The target was a type II toxin-antitoxin system death-on-curing family toxin from Eubacteriales.

Target sequence: MIYIDYRGLCDIYNNVVEVSGGGASGVLDEGRIMGILEQVKNDDYYPEIEDKVAYLFFSLNKYHCFQDGNKRIALAASIQFLNLNGYLFILNRFIREMENISIHVASGKVDNFLLKDIIQSIIYEDDFSEELKLQLIDAII

Starting binder sequence: DLYEEIAKGLPEDLKEKFFMYMVVALTMIESFGNFEIAYKIMKLFRELAKEMGVSEENVEKYSKDMEELVNKAIEEYERKKNQ

Predicted starting complex, target first:
């Protein structure tokens, strides 16, 4: 499995800033970033790609590691991780679904466990099951 | 800036997607030198825009502008690599 390192995440951050027209610059918590990037490698806690992507998306979205653009950074890093490991085929659906979910992760309505189930469905299924749709609706309400 | 000008021409639902596709495409160029994947990412965004009902005329217009941005990033990558 190919992982994003600290430099790779900083490159993503710099590109988010460039594309967005300048937001606030600066890494707020380098130690937290390093911790997230190391923790995602732990196969005991994150054995499958959906576990790792869910952790990465959740942690970068929730923990405010950068002054600005954390939602965009979380999404872009998740996409890059998937791409590095051969999952580009889900790109259009992944962006569409996770963009809608991102605010609910930030607010705490969608936790890491539900997020894993959502990402697993995006990777392996054509549509969310009725059960998963109901779980998502219940979480957001 | 050209990113903002392109985004102004896009439906609201597509603006954030444009930024994300560009971020990923630029990263593929700058971090990995993978120009082929960057162009594939742009093609995927073009297909998404068509699915979302953007006219073919507007798809072609912003696709040309996006290609210009990608080509600039490739030139910058090659310039830095040759230093």
């Amino acid at each position: 499995m190919i992982y994003i390192d600290y430099r790779g995440l900083c490159d993503i951050y710099n590109n988010v800033v460039e594309v967005s027209g300048g937001g606030a610059s600066g890494v707020l918590d380098e130690g937290r970033i390093m911790g997230i990037l190391e923790q995602v490698k732990n196969d005991d806690y994150y054995p499958e790609i959906e576990d790792k992507v869910a952790y990465l998306f959740f942690s970068l979205n929730k923990y405010h590691c950068f002054q600005d653009g954390n939602k965009r950074i979380a999404l872009a890093a998740s996409i890059q991780f998937l791409n590095l490991n051969g999952y580009l085929f889900i790109l259009n659906r992944f962006i569409r679904e996770m963009e809608n979910i991102s605010i609910h992760v930030a607010s705490g309505k969608v936790d890491n466990f539900l997020l894993k189930d959502i990402i697993q469905s995006i990777i392996y299924e054509d549509d969310f099951s009725e059960e998963l749709k109901l779980q998502l609706i219940d979480a957001i309400i | 800036d050209l990113y903002e000008e392109i985004a102004k021409g896009l439906p609201e639902d597509l603006k954030e997607k444009f930024f994300m596709y560009m971020v990923v495409a630029l990263t593929m160029i700058e971090s990995f030198g993978n120009f082929e994947i960057a162009y594939k990412i742009m093609k995927l965004f073009r297909e998404l825009a068509k699915e979302m009902g953007v006219s073919e005329e507007n798809v072609e217009k912003y696709s040309k502008d996006m290609e210009e941005l990608v080509n600039k990033a490739i030139e910058e990558y090659e310039r830095k690599k040759n230093q």

All structures and binding changes described here were predicted by computation, not observed in experiments.

The first candidate carried M20F+E68A on the binder, and predicted affinity decreased relative to the starting design, which remained the baseline. In helix 2, M20 had rested against target R72 and L75; phenylalanine also reached K71 and E99, but contacts with target L84 and L91 were lost elsewhere. Binder position 68, in helix 4, had no lasting contact in either form. The rigid ring may have reseated the helix, although the two substitutions were not separated.

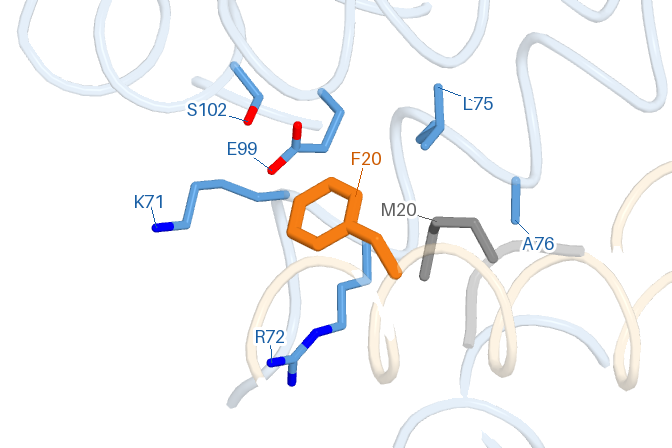
M20F beside target K71, R72, L75 and E99, with the old side chain gray, the new one orange and target residues blue. Dashes in these pictures mark polar contacts in a single prediction; the description keeps to bonds found in a majority of the models.

Under L44W, the modelled interaction was essentially unaffected, and the baseline stood. This helix 3 leucine had lain against target L88, L91 and N92, with a backbone hydrogen bond to N92. Tryptophan gave up that bond and L88 while reaching I95, apparently an even exchange.

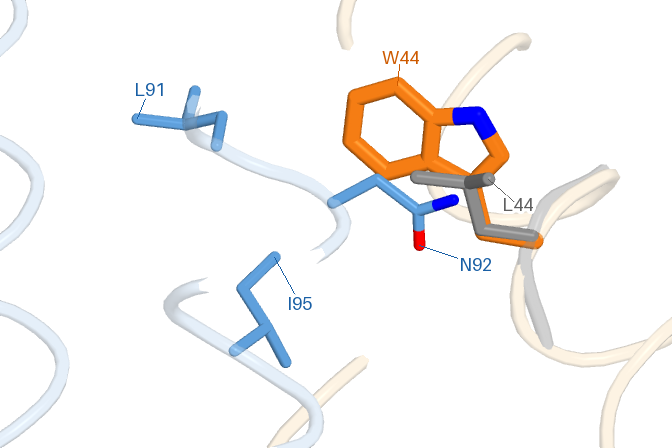
L44W with target L91, N92 and I95, the old binder overlaid on the new pose.

When it came to S31A, predicted binding got worse. The helix 2 serine had formed a hydrogen bond with target D11, and the alanine variant could not be placed reliably. Removing the hydroxyl probably deprived the target carboxylate of a useful partner.

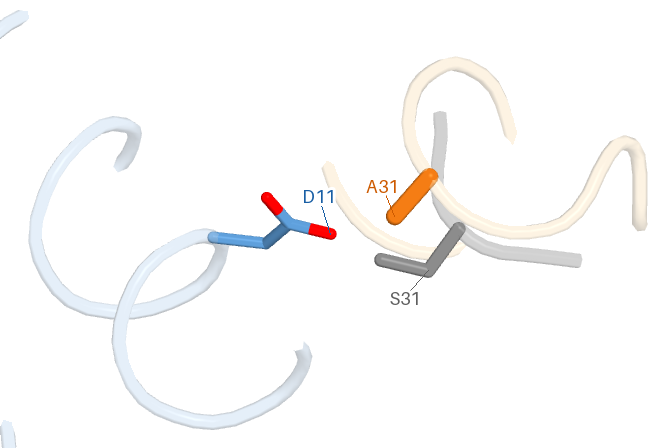
S31A overlaid on the earlier pose, beside target D11.

With Y21E on the binder, computed affinity fell below the baseline. From helix 2, tyrosine had covered target L91 and I95 and hydrogen-bonded to N92. No dependable pose emerged for the variant, but a charged carboxylate would plausibly be a poor replacement for a ring on this largely nonpolar patch.

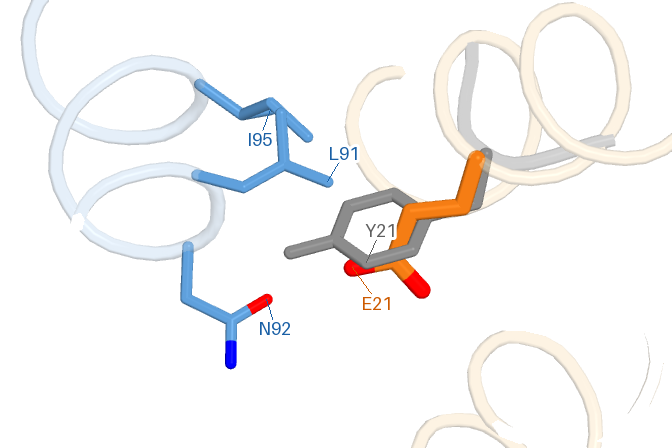
Y21E with target L91, N92 and I95.

Under V24S, the interaction was predicted to be favoured, and this candidate became the baseline. Valine in helix 2 had pressed against target I79, whereas serine only grazed L75, A76 and I79. New hydrogen bonds joined binder Y21 to target E99 and binder S31 to target Q80. The benefit may have come from such adjustments, since the serine's own contacts did not explain it.

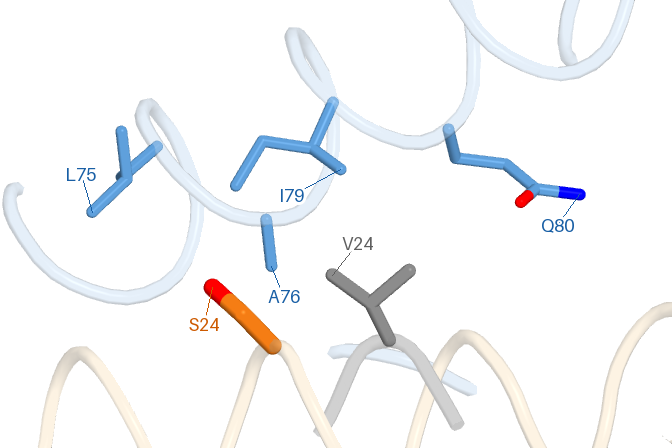
V24S among target L75, A76, I79 and Q80.

As for V23M+M28V, both in helix 2, modelled binding got much worse. At position 23, methionine kept target N15 and V16 but exchanged V19 and R72 for A76. Binder M28 had spanned target I79, Q80 and N83, while the shorter valine only brushed Q80. The pose shifted, perhaps through crowding at one site, lost reach at the other, or both.

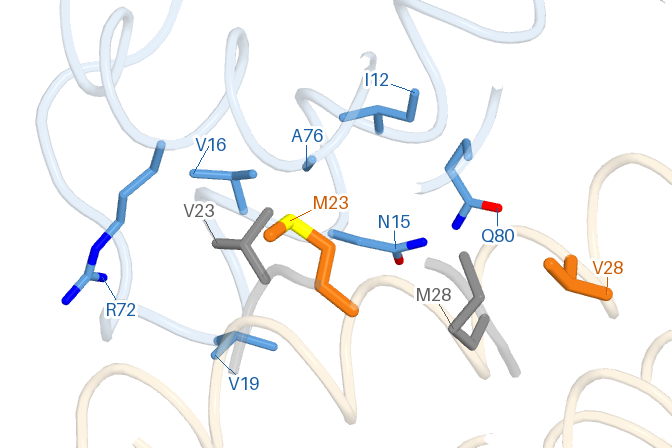
V23M+M28V with target N15, V16, V19, R72, A76 and Q80.

The next candidate carried K17P+M28Q, and predicted affinity dropped far below the baseline. Binder K17 had contacted target E99 and hydrogen-bonded to N100, and binder M28 had covered target I79, Q80 and N83. The variant had no trustworthy pose. Proline, lacking a backbone amide hydrogen, may have disturbed helix 2, and glutamine is more polar than methionine, but their shares were unresolved.

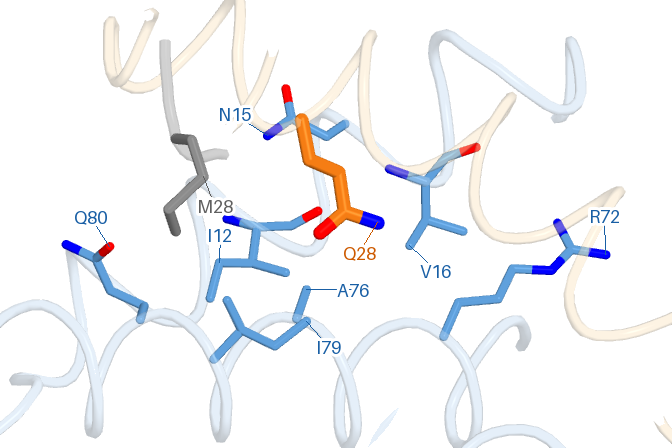
M28Q overlaid on the earlier pose, with target residues including A76, I79 and Q80.

Under L26H, the computed interaction was disfavoured. Leucine in helix 2 had leaned on target N15; histidine kept that contact, added a hydrogen bond to it and reached V19. Meanwhile, binder Y3 lost its packing against target E18, and binder S31 its bond to target Q80. These losses, or the cost of desolvating histidine, may have outweighed the local gain.

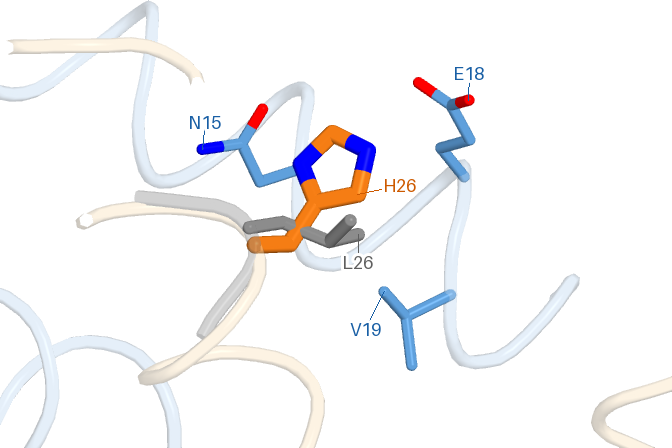
L26H beside target N15, E18 and V19.

When it came to M20H, predicted binding got far worse. Methionine had lain along target R72, L75 and E99, and the histidine variant could not be positioned with confidence. Together with the earlier phenylalanine candidate, this suggested that the site suited a flexible nonpolar chain better than a ring.

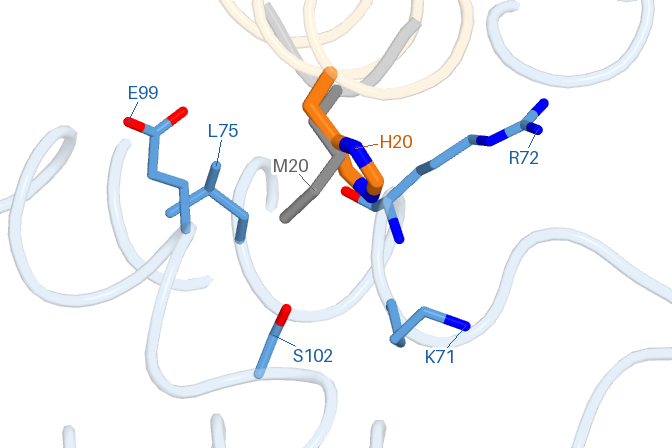
M20H overlaid on the earlier pose, near target K71, R72, L75 and E99.

With E30K+F32K in helix 2, predicted affinity increased, and both substitutions entered the baseline. Binder E30 had hydrogen-bonded to target N15 but sat near the like charge of target E18. Lysine kept the bond and formed a salt bridge with E18, while position 32 touched target L84 before and after. The pose shifted, returning binder Y21 to target L91 and N92. Turning repulsion into attraction was the likelier cause, though this pair alone could not establish it.

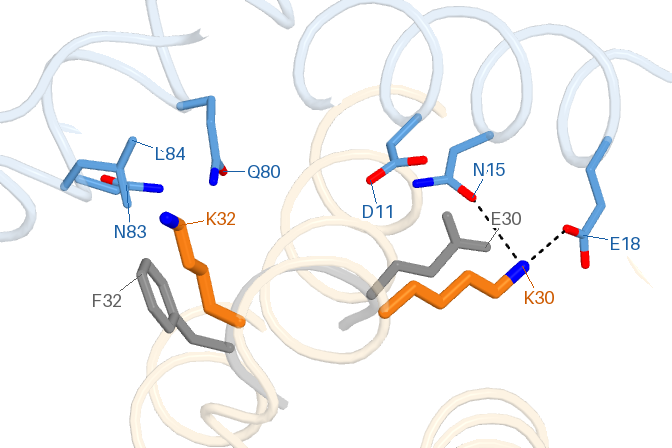
E30K+F32K with target D11, N15, E18 and L84.

Under V23L+E47D, the modelled interaction was strongly disfavoured. Leucine met the same target residues as valine, N15, V16 and V19, and position 47 in helix 3 had no persistent contact either way. Elsewhere, binder M22 left target V19, and binder L44 lost its backbone bond to target N92. A tight fit at position 23 would agree with the earlier methionine candidate, but aspartate's low helix propensity could also have contributed.

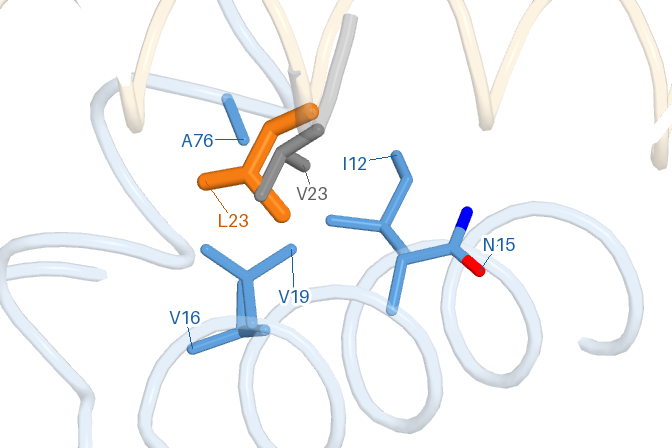
V23L among target N15, V16 and V19.

As for K30A, predicted binding got much worse. Alanine could provide neither the lysine's salt bridge to target E18 nor its hydrogen bond to N15, and no reliable pose was found. This single substitution implied that lysine contributed an attraction of its own, beyond displacing an unfavourable glutamate.

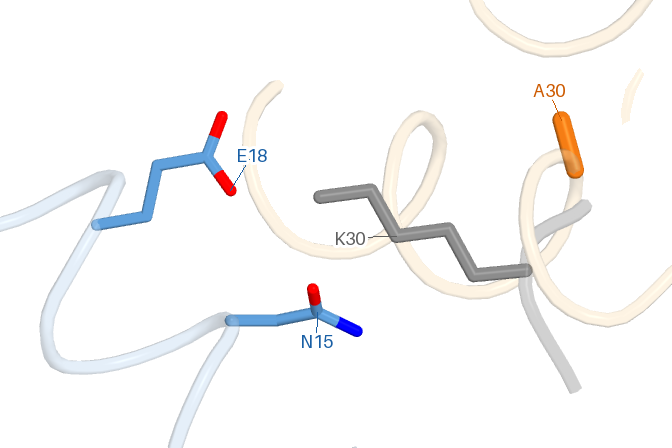
K30A overlaid on the earlier pose, beside target N15 and E18.

With Y21F+K30S on the binder, computed affinity decreased sharply from the baseline. Phenylalanine retained a ring like the one that had covered target L91 and I95, but had no hydroxyl to offer N92, and serine had no charge to pair with target E18. The binding geometry was uncertain. Given K30A, losing lysine could have sufficed, so the cost of Y21F remained unknown.

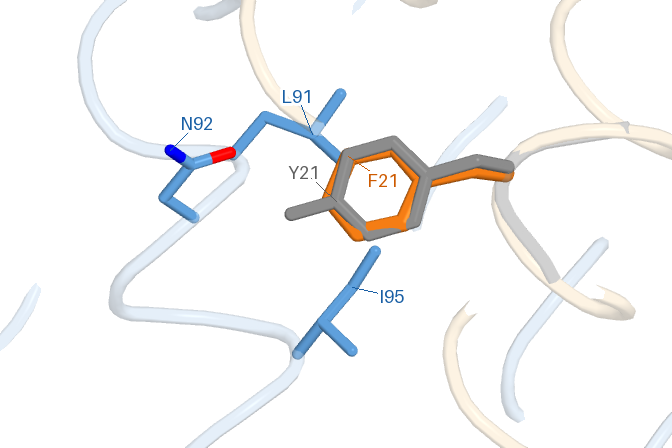
Y21F overlaid on the earlier pose, with target L91, N92 and I95.

Under M22Y, the predicted interaction was favoured, and the substitution joined the baseline. Both side chains reached from helix 2 to target V19. Nearby, binder F19 gained contacts with target V16, S20 and R72, although binder Y3 let go of target E18. Tyrosine may therefore have helped by settling the neighbouring ring against the target.

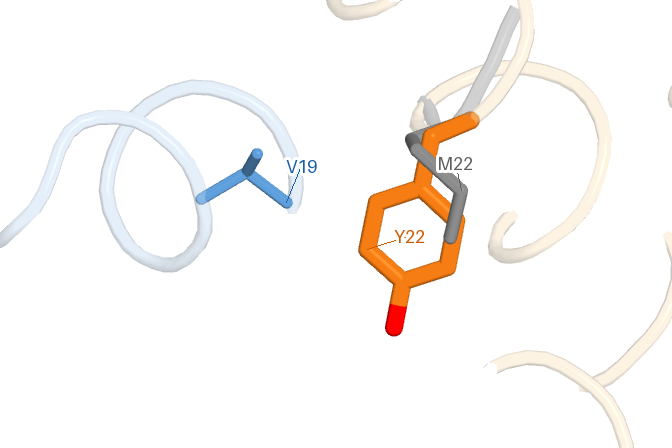
M22Y beside target V19.

When it came to K32Y, modelled binding stayed about where it was, and lysine was retained. Tyrosine rested on target L84, as lysine and phenylalanine had. That tolerance supported position 30 as the main source of the earlier paired gain.

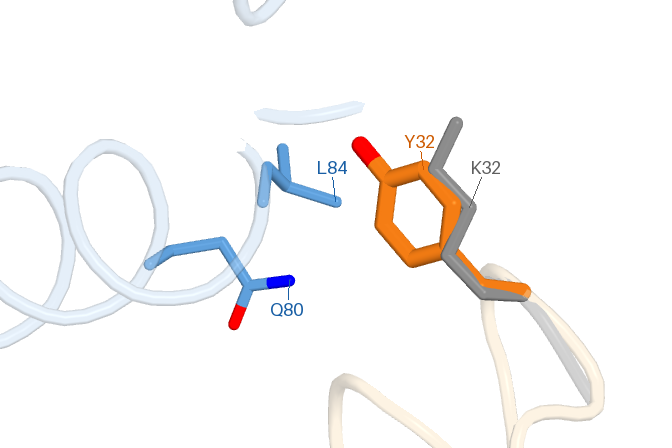
K32Y with target Q80 and L84.

With F45L on the binder, predicted affinity fell far below the baseline. This helix 3 phenylalanine had only skimmed target N92, and leucine made no stable contact, so direct packing explained little. However, binder K17 lost its salt bridge to target E99, and binder S31 and L44 lost their hydrogen bonds to target D11 and N92, respectively. The ring probably supported the binder's own fold, keeping distant groups aligned.

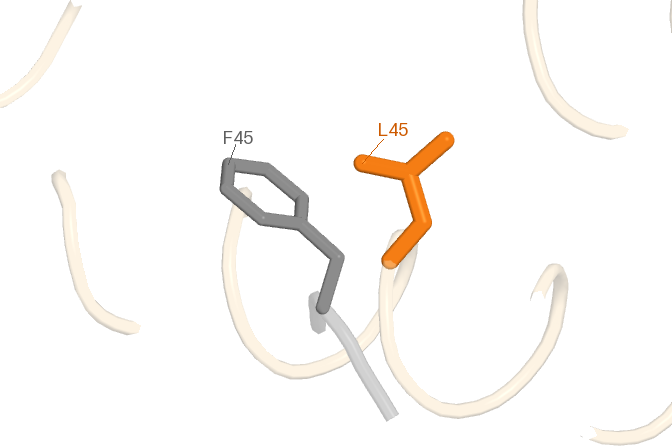
F45L, with no target residue near enough to be drawn.

Under S24I, the computed interaction was largely unaffected, so serine stayed. Where serine had lightly touched target I79 and Q80, isoleucine sat against A76 and I79. In return, binder T27 lost target Q80, and binder M28 lost target N83 and L84. The changes seemed to cancel, arguing against a simple need for a small side chain here.

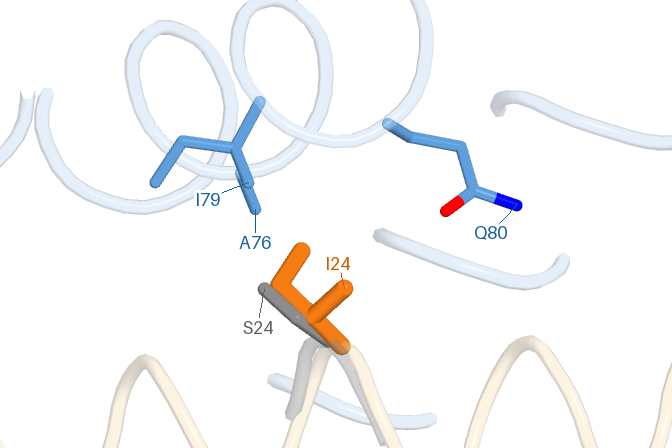
S24I among target A76, I79 and Q80.

As for L26I, predicted binding remained much the same, and the baseline was kept. Both isomers lay against target N15. Binder M20 gained target I79, while binder S31 lost its bond to target D11. An aliphatic replacement appeared easier to accommodate than histidine had been.

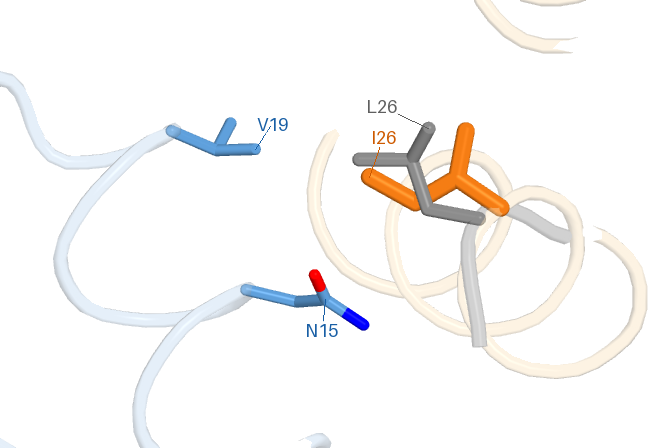
L26I beside target N15 and V19.

The best design overall carried M22Y+V24S+E30K+F32K and was predicted to bind far better than the start, with a confidently modelled interface.

Final binder sequence: DLYEEIAKGLPEDLKEKFFMYYVSALTMIKSKGNFEIAYKIMKLFRELAKEMGVSEENVEKYSKDMEELVNKAIEEYERKKNQ

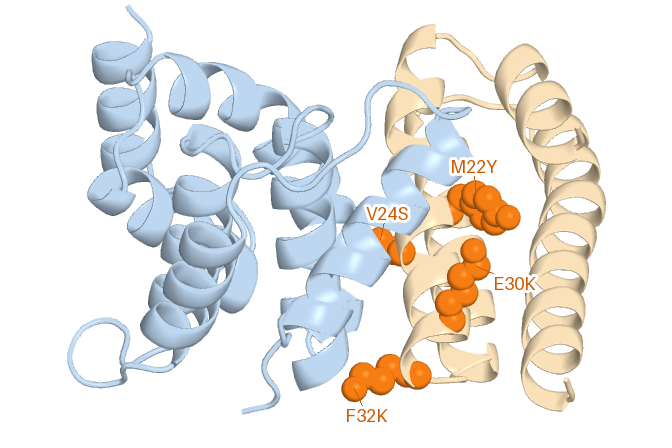
The whole final complex, with the target pale blue, the binder pale orange and side chains that differ from the start as orange spheres.

Taken together, the predictions favoured an interface carried by binder helix 2. Its polar anchors were lysine at 30, facing target E18, and a hydroxyl at 31, facing target D11. Packing was best served by flexible methionine at 20 against target R72 and L75, tyrosine at 21 over target L91, N92 and I95, and aromatic residues at 19 and 22 around target V19. Compact valine at 23 and long, nonpolar methionine at 28 also appeared preferable, though only on evidence from paired substitutions. Helix 3 supplied a hydrophobic residue at 44 against target L91, and phenylalanine at 45 as a probable internal support.

Binder positions 24, 26 and 32 allowed some latitude, accepting serine or isoleucine, leucine or isoleucine, and lysine or tyrosine, respectively. The predictions argued against losing the positive charge at 30 or the hydroxyl at 31, and against rings at 20, an acid at 21, histidine at 26 or leucine at 45. Less certainly, they also disfavoured extra bulk at 23 and proline within helix 2.